Student: The target is an I78 family peptidase inhibitor from an unclassified Sphingomonas.

Target sequence: MTDDLGCGDGKVARLVGKVWAESMRDQVMKTSGARTLRVIAPDTVVTMDFRPDRLNVETDAQGRIIRFKCG

Starting minibinder: EQRVTLNGVDIIISKVGDNITVRITFRDSGKTVNVLFDADLADGEPAPARFTADGREYVARLRFRNGRYSLYLFAADDPDNYLVVATLQ

Folding the sequences together gives this model.
């Protein structure tokens, strides 16, 4: 559940299935404890690094949250 | 935001929240790629982003110097020849 390394993705897992809105960003960061957050839609290209304190919000093409993941 | 056009490629670079957002459009094909970088560079410059467009691999690299972000776009097989350099003011 929260076996990732330091971004608190498990602490926000209940939001999976909801549509991502930028108004959620501050509360999601506060709840998770993540240092930074990025939203990854299917057409988004991201850097190839790993950051254990960065919360990735993966969405489908309609903006629905499909998972949270540290990296 | 900053807009740059060079070598048949349009770049829109902007800072949105804690991210640098880059939209790249290849004019010949109309292919558009959206690239996302962290704006918070406490651990140095971010790793580059890699993508394929129109059968060719490209690298987008972000550099932060003197309080400004600069994007460098180049083909992965031709890294000494930038297609576009765009600086966010």
């Amino acid at each position: 559940m929260t076996d990732d390394l330091g971004c608190g993705d498990g602490k926000v897992a209940r939001l999976v299935g909801k549509v991502w809105a930028e108004s959620m960003r501050d509360q999601v960061m506060k709840t998770s404890g993540a240092r930074t957050l990025r939203v990854i839609a299917p057409d988004t290209v991201v850097t190839m690094d790993f950051r254990p304190d960065r919360l990735n919000v993966e969405t489908d093409a309609q903006g629905r949250i499909i998972r949270f993941k540290c990296g | 935001e900053q807009r740059v056009t060079l070598n048949g490629v349009d770049i829109i670079i902007s800072k949105v929240g804690d991210n640098i957002t880059v939209r790249i459009t290849f004019r010949d094909s109309g292919k558009t790629v959206n690239v996302l970088f962290d704006a918070d560079l406490a651990d140095g410059e971010p790793a580059p982003a890699r993508f394929t467009a129109d059968g060719r691999e490209y690298v987008a690299r972000l550099r932060f110097r003197n309080g400004r972000y600069s994007l460098y776009l180049f083909a992965a097989d031709d890294p000494d020849n930038y297609l576009v350099v765009a600086t966010l003011q």

Every structure and outcome here is predicted, with nothing measured in a lab.

What does the binder mutation Ala47→Val do in the first round?

Tutor: It is computed to be unfavorable and is dropped. This strand 5 position trades contact with target Asp49 for Thr47; perhaps the branched side chain fits less comfortably.

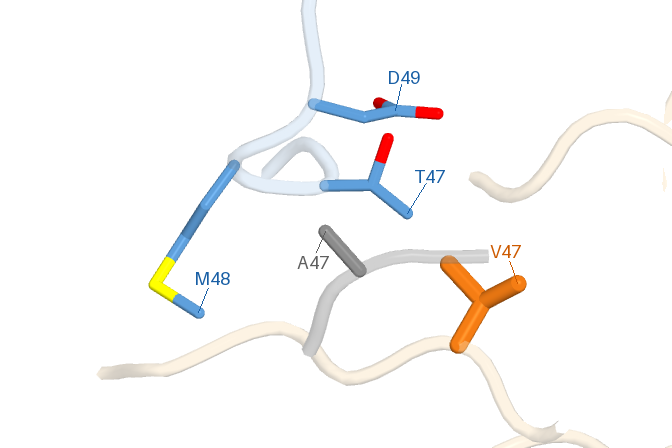
Ala47→Val, with the old side chain gray, the new one orange, and target Thr47, Met48 and Asp49 blue. Each close-up shows one of several predicted models, with close polar atoms joined by dashes; some don't hold up in repeat predictions, and the text doesn't count them.

Student: And Val35→Ile, on strand 4?

Tutor: The design is less likely to bind, by the model, so valine stays. Both residues rest against target Val45, suggesting little room for an extra carbon.

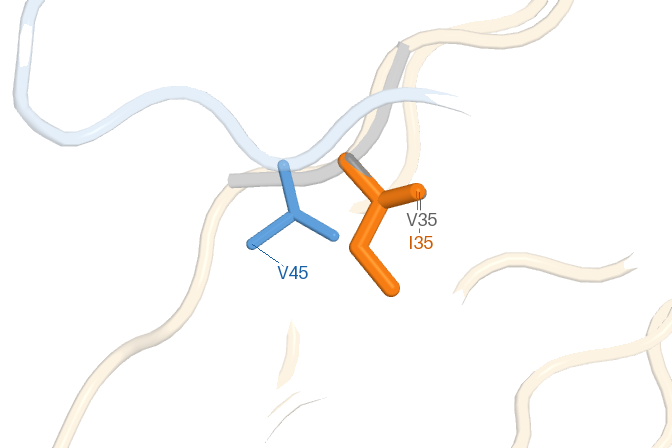
Val35→Ile beside target Val45.

Student: What about Val4→Ile, Asp38→Pro and Arg50→Leu together?

Tutor: They are computed to be favorable and give a new parent sequence. On strand 4, Pro38 replaces salt bridges to target Arg51 and Arg54 with packing against Thr47 and Arg51. Leu50 keeps the contact with target Met48, and Ile4 has no steady partner. Binder Asn34 gains a backbone hydrogen bond to target Asp43, and binder Asp40 a salt bridge to Arg51, while packing against target Arg38 and Asp49 disappears. Proline may steady the backbone, but this round cannot assign credit.

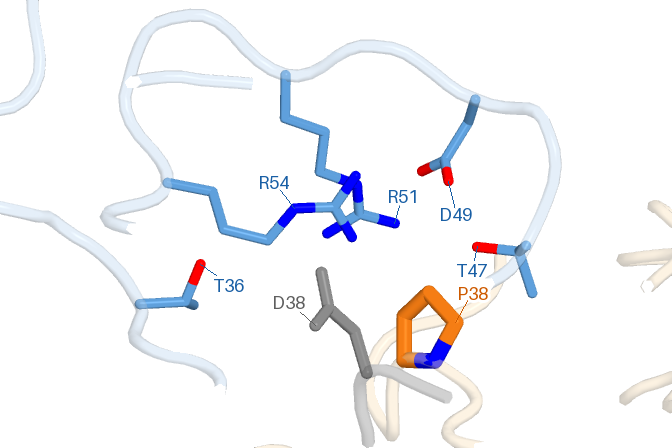
Asp38→Pro with target Thr36, Thr47, Asp49, Arg51 and Arg54.

Student: How does Val84→Ile fare?

Tutor: It is computed to be neutral and is not kept. Neither side chain on strand 8 engages the target.

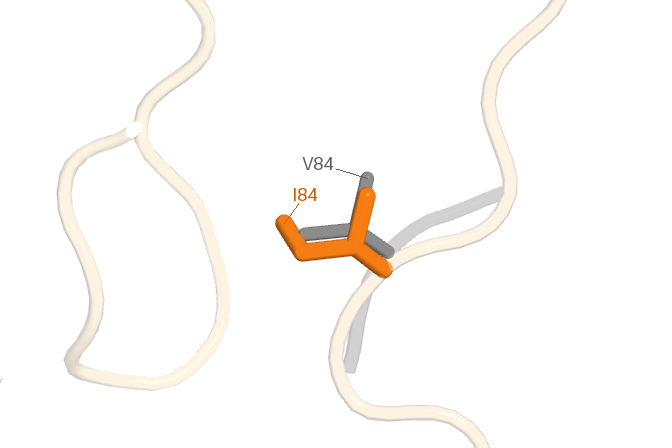
Val84→Ile, with no target residue near enough to draw.

Student: And Phe51→Gln, on strand 5?

Tutor: By the model, binding becomes less likely. The ring lies against target Val45, which polar glutamine only grazes. Binder Val35 also loses Val45, and Pro48 and Leu50 lose target Met48, although binder Leu36 regains target Arg38. The ring seems to support a wider hydrophobic patch.

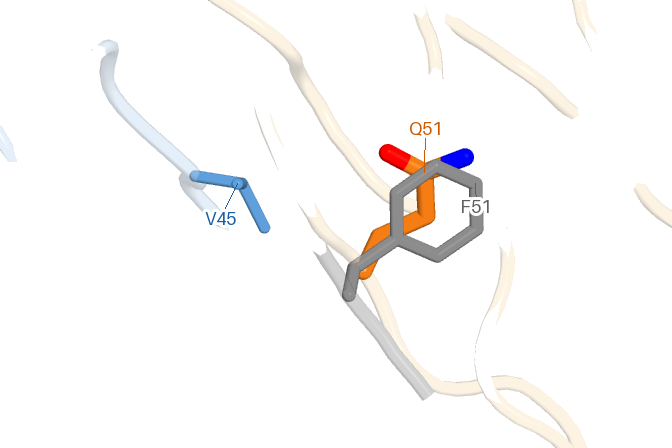
Phe51→Gln beside target Val45.

Student: What comes of Asp10→Val, Phe37→Leu and Ala47→Val?

Tutor: The set is computed to be unfavorable. Leu37, on strand 4, hardly reaches target Thr47, where the ring sat, though Val47 makes closer contact. Binder Asn34 loses its hydrogen bonds to target Asp43. Position 10 lies outside the interface, making the other mutations likelier causes.

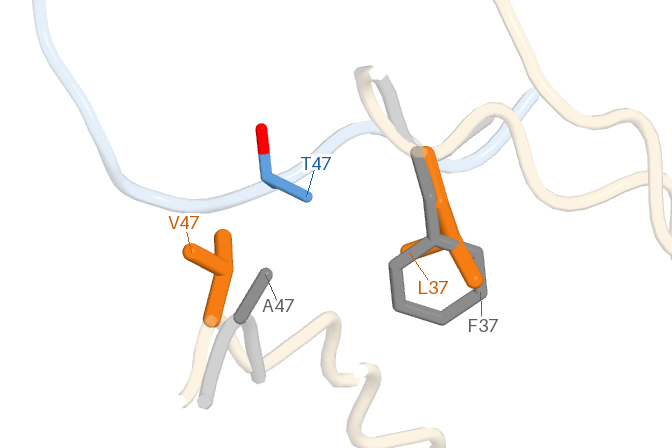
Ala47→Val and Phe37→Leu around target Thr47.

Student: What if Leu50→Arg restores the original residue?

Tutor: The design is about as likely to bind, by the model, and leucine stays. Arginine also lies against target Met48, presumably through its hydrocarbon stem. The third round's gain therefore probably comes from another mutation, with Pro38 a more natural candidate than Ile4.

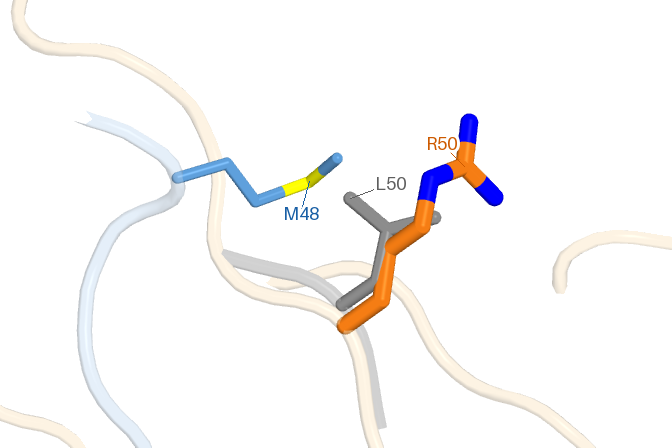
Leu50→Arg beside target Met48.

Student: How about Asp18→Val, Ala47→Gln and Ala49→Asn?

Tutor: They are computed to be strongly unfavorable. In the parent sequence, loop residue Asp18 meets target Thr36, both alanines skim target Thr47, and Ala49 also skims Val45 and Val46. Larger polar groups might crowd that surface, but the mutant cannot be placed reliably, so its contacts offer no explanation.

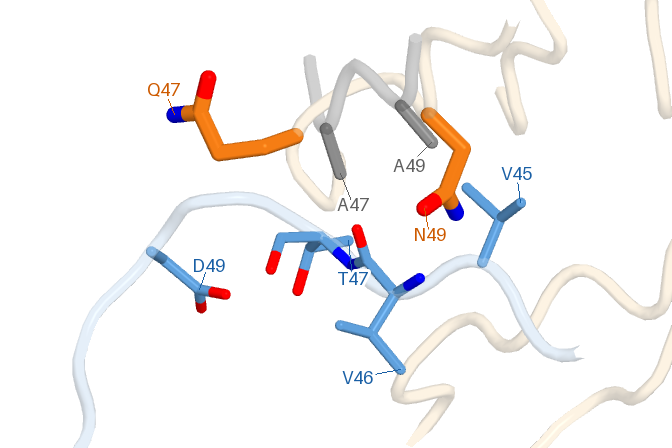
Ala49→Asn and Ala47→Gln with target Val45, Val46, Thr47 and Asp49.

Student: And Val16→Asp, in a loop?

Tutor: This design is more likely to bind, by the model, and becomes the parent sequence. Valine brushes target Glu22 and Arg25; aspartate brushes only Arg25, whose positive charge may suit it. Binder Asp18 gains a hydrogen bond to the backbone of target Leu37, and binder Pro48 settles against target Met48, so the benefit may be partly indirect.

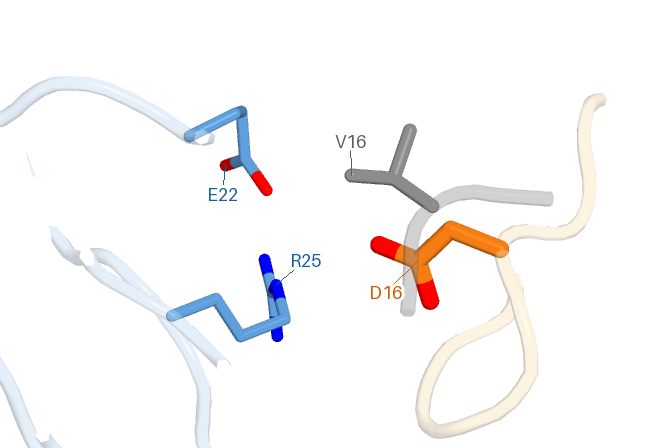
Val16→Asp near target Glu22 and Arg25.

Student: What do Asp18→Gln, Asn34→Gln and Phe37→Tyr do?

Tutor: They make binding far less likely, by the model. Gln18 retains target Thr36 and Leu37 and adds Met29, but lacks the charge for the salt bridge to Arg25. Gln34 keeps its backbone bond to target Val45 but releases Asp43, while Tyr37 still meets Thr47. Either lost polar link could matter; neither is isolated.

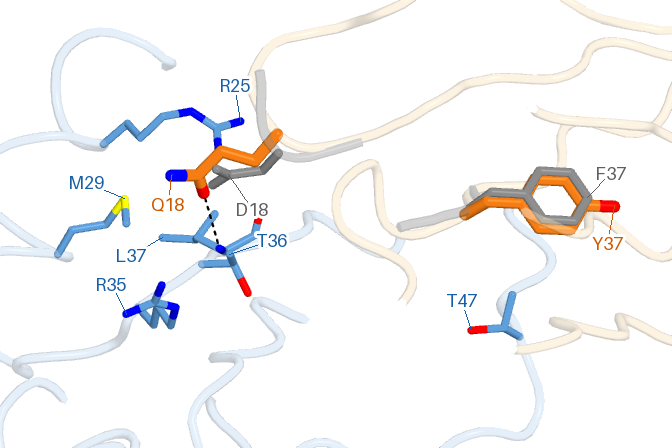
Asp18→Gln and Phe37→Tyr with target Arg25, Met29, Arg35, Thr36, Leu37 and Thr47.

Student: And Thr21→Pro with Phe37→Leu?

Tutor: The pair is computed to be unfavorable. Leucine again scarcely reaches target Thr47. Binder Asn34 loses target Asp43 and Pro38 loses target Arg51, which gains a salt bridge to binder Glu45. Position 21 has no steady target contact, but proline could disturb strand 3.

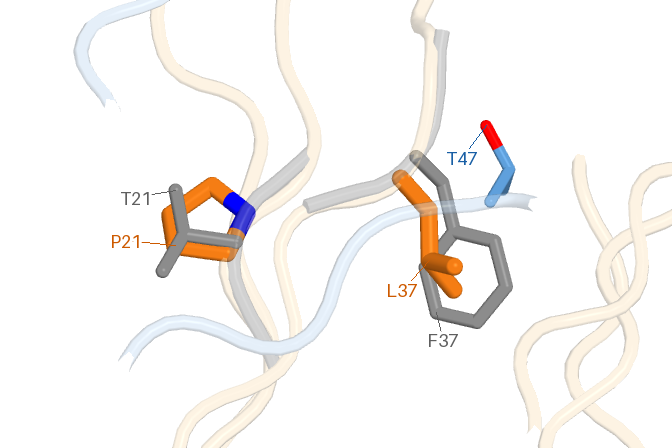
Phe37→Leu and Thr21→Pro with target Thr47.

Student: What happens with Pro48→Arg?

Tutor: The computed effect is neutral, so proline stays. Packing against target Met48 goes, but the backbone hydrogen bond to it survives, and that may matter more at this strand 5 position.

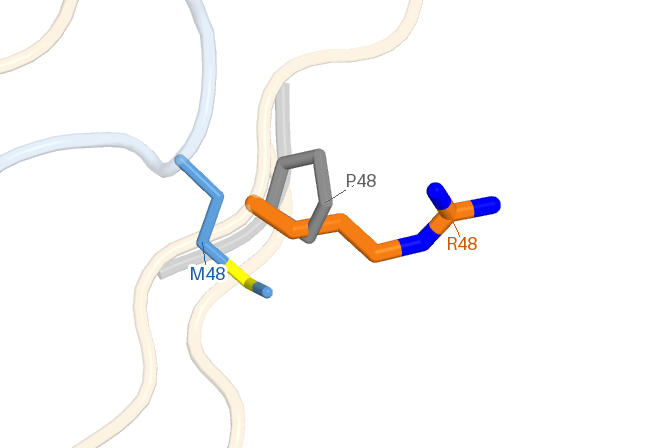
Pro48→Arg beside target Met48.

Student: How do Asp18→Asn, Asn19→Gln and Asp40→Trp fare?

Tutor: By the model, this design is much less likely to bind. Position 18 lets go of target Arg25, Thr36 and Leu37. Gln19 loses a hydrogen bond to the Leu37 backbone and merely grazes target Val39. Trp40, in a loop, forfeits salt bridges to target Arg35 and Arg51, and binder Pro38 loses its packing. Removing acids opposite arginines plausibly contributes.

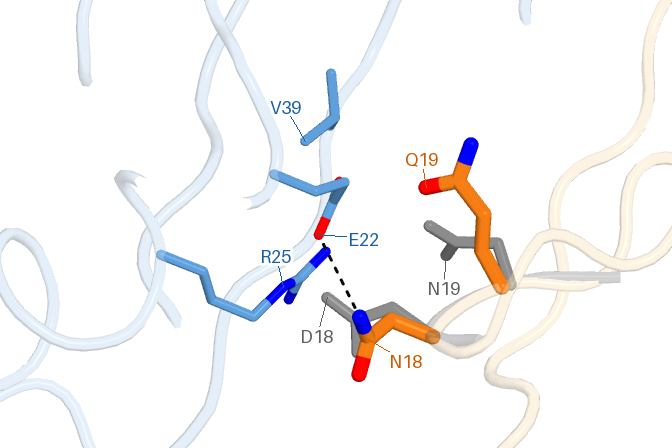
Asp18→Asn and Asn19→Gln, with the old binder laid onto the new pose, near target Glu22, Arg25 and Val39.

Student: And Asp18→Pro, Glu45→Arg and Phe51→Leu?

Tutor: This round is computed to be strongly unfavorable. Pro18 still touches target Thr36 but loses the Arg25 salt bridge and Leu37 hydrogen bond. Leu51 keeps target Val45, and binder position 45 has no steady partner either way. The contacts point toward position 18 without proving it responsible.

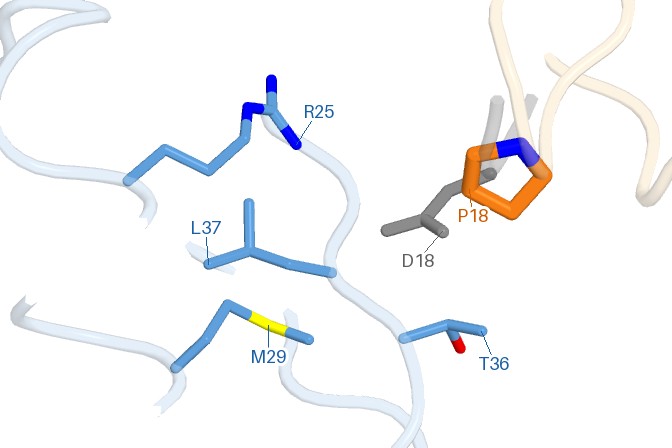
Asp18→Pro with target Arg25, Met29, Thr36 and Leu37.

Student: What about Glu1→Ser with Pro48→Val?

Tutor: Binding is more likely, by the model, and both enter the parent sequence. Position 1 stays clear of the target. Val48 keeps the backbone bond to target Met48 without proline's packing, and binder Ala47 now nestles against target Thr47. Valine's preference for strands may help, though the mutations are not separated.

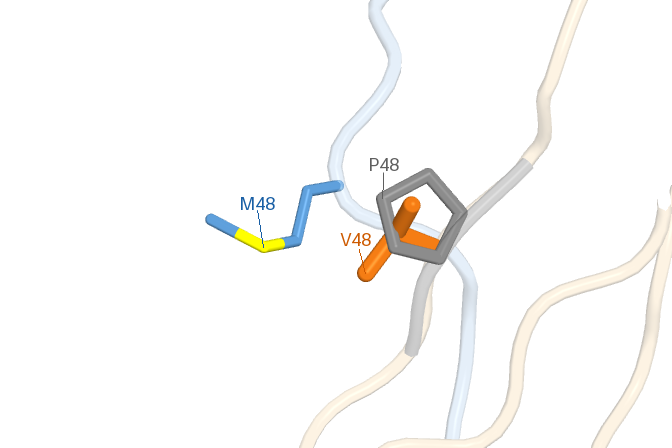
Pro48→Val beside target Met48.

Student: What does Phe37→Leu do alone?

Tutor: It is computed to be strongly unfavorable. Contact with target Thr47 fades at both binder positions 37 and 47, Asn34 loses its backbone bond to target Asp43, and binder Asp16 sits near the like-charged target Glu22. Being hydrophobic is apparently insufficient here; the ring's size and shape seem to position its neighbors.

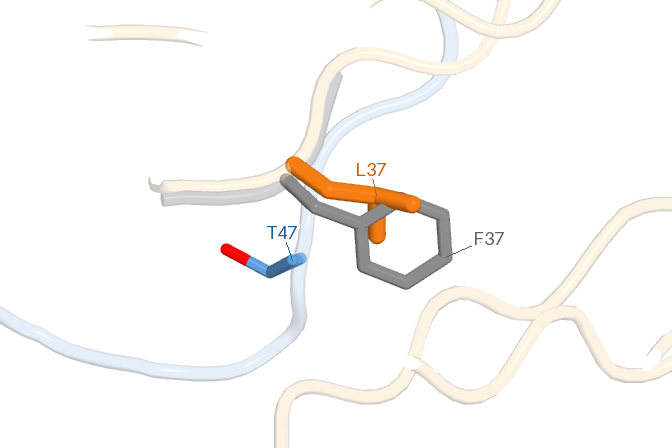
Phe37→Leu beside target Thr47.

Student: And Asn34→Val, Ala47→Asp and Ala49→Val?

Tutor: The result is less likely to bind, by the model. Val34 preserves the backbone bonds to target Asp43 and Val45, while Asp47 only brushes target Thr47. Val49 presses against target Val45, Val46 and Thr47, yet binder Val48 and Leu50 lose target Met48. Added bulk may be levering strand 5 away.

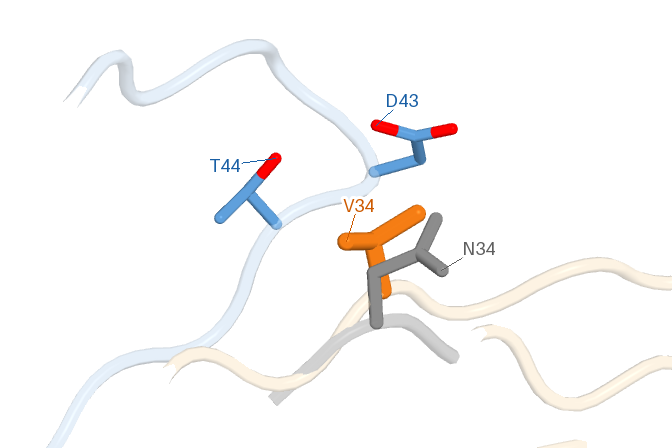
Asn34→Val near target Asp43 and Thr44.

Student: How about Phe37→Leu, Asp43→Pro and Ala47→Val?

Tutor: Together they are computed to be unfavorable. Leu37 largely loses target Thr47, and the binder's loop position 43 stays off the interface. Val47 reaches target Asp49 as well as Thr47, and binder Val48 and Ala49 gain packing, but this apparently cannot offset two mutations that each fare poorly alone.

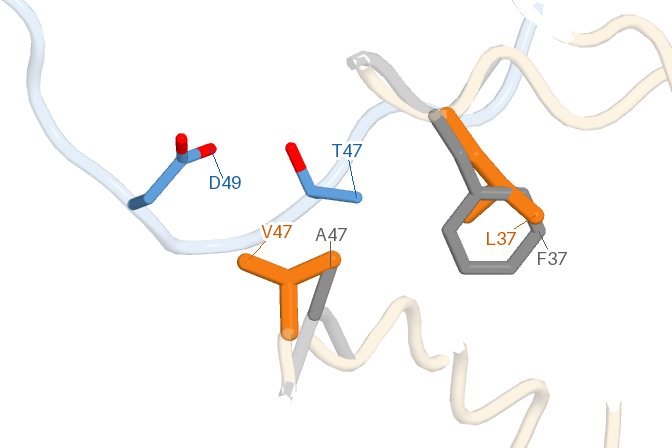
Ala47→Val and Phe37→Leu with target Thr47 and Asp49.

Student: And Ala47→Val, Val48→Arg and Val84→Ile?

Tutor: By the model, they make binding less likely. Position 47 still meets target Thr47, position 48 still bonds to target Met48, and position 84 remains uninvolved, so contacts do not explain it. Val47 is a suspect from the first round, though losing Val48 may also count.

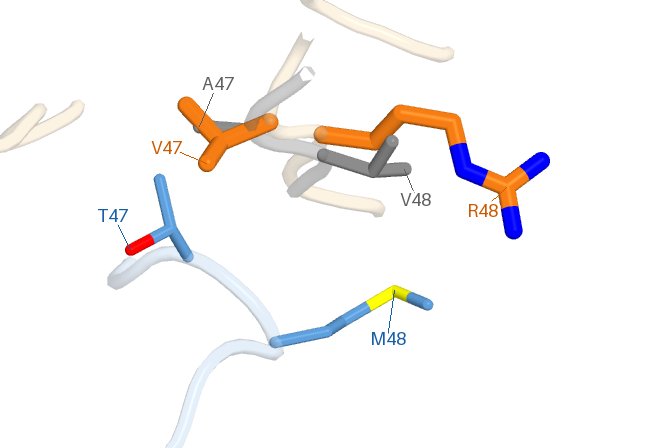
Val48→Arg and Ala47→Val with target Thr47 and Met48.

Student: Which design comes out best overall?

Tutor: The one carrying Glu1→Ser, Val4→Ile, Val16→Asp, Asp38→Pro, Pro48→Val and Arg50→Leu. By the model, it is far more likely to bind than the start, and its interface is confidently predicted.

Final sequence: SQRITLNGVDIIISKDGDNITVRITFRDSGKTVNVLFPADLADGEPAVALFTADGREYVARLRFRNGRYSLYLFAADDPDNYLVVATLQ

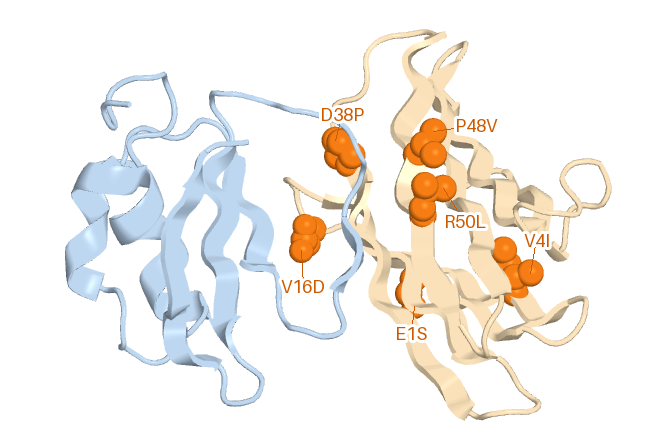
The final complex, with the target pale blue, the binder pale orange, and side chains that differ from the start as orange spheres.

Student: What does this target want from a binder?

Tutor: The predictions favor backbone pairing: binder positions 34 and 36 with target Asp43 and Val45, and position 48 with target Met48. Around it they favor closely fitted nonpolar groups, with Val33, Val35 and Phe51 against target Val45, and Phe37, Pro38 and a small Ala47 against target Thr47. Binder positions 48 and 50 are more tolerant.

In the loops, they favor acids near target arginines: Asp16 and probably Asp18 near Arg25, and Asp40 at Arg51. Binder Asp18 and Asn19 also hold the backbone of target Leu37. They disfavor leucine at binder position 37, glutamine at 51, isoleucine at 35 and valine at 47. Replacing Asp18 or enlarging Ala49 also looks risky, though that evidence comes only from combined mutations.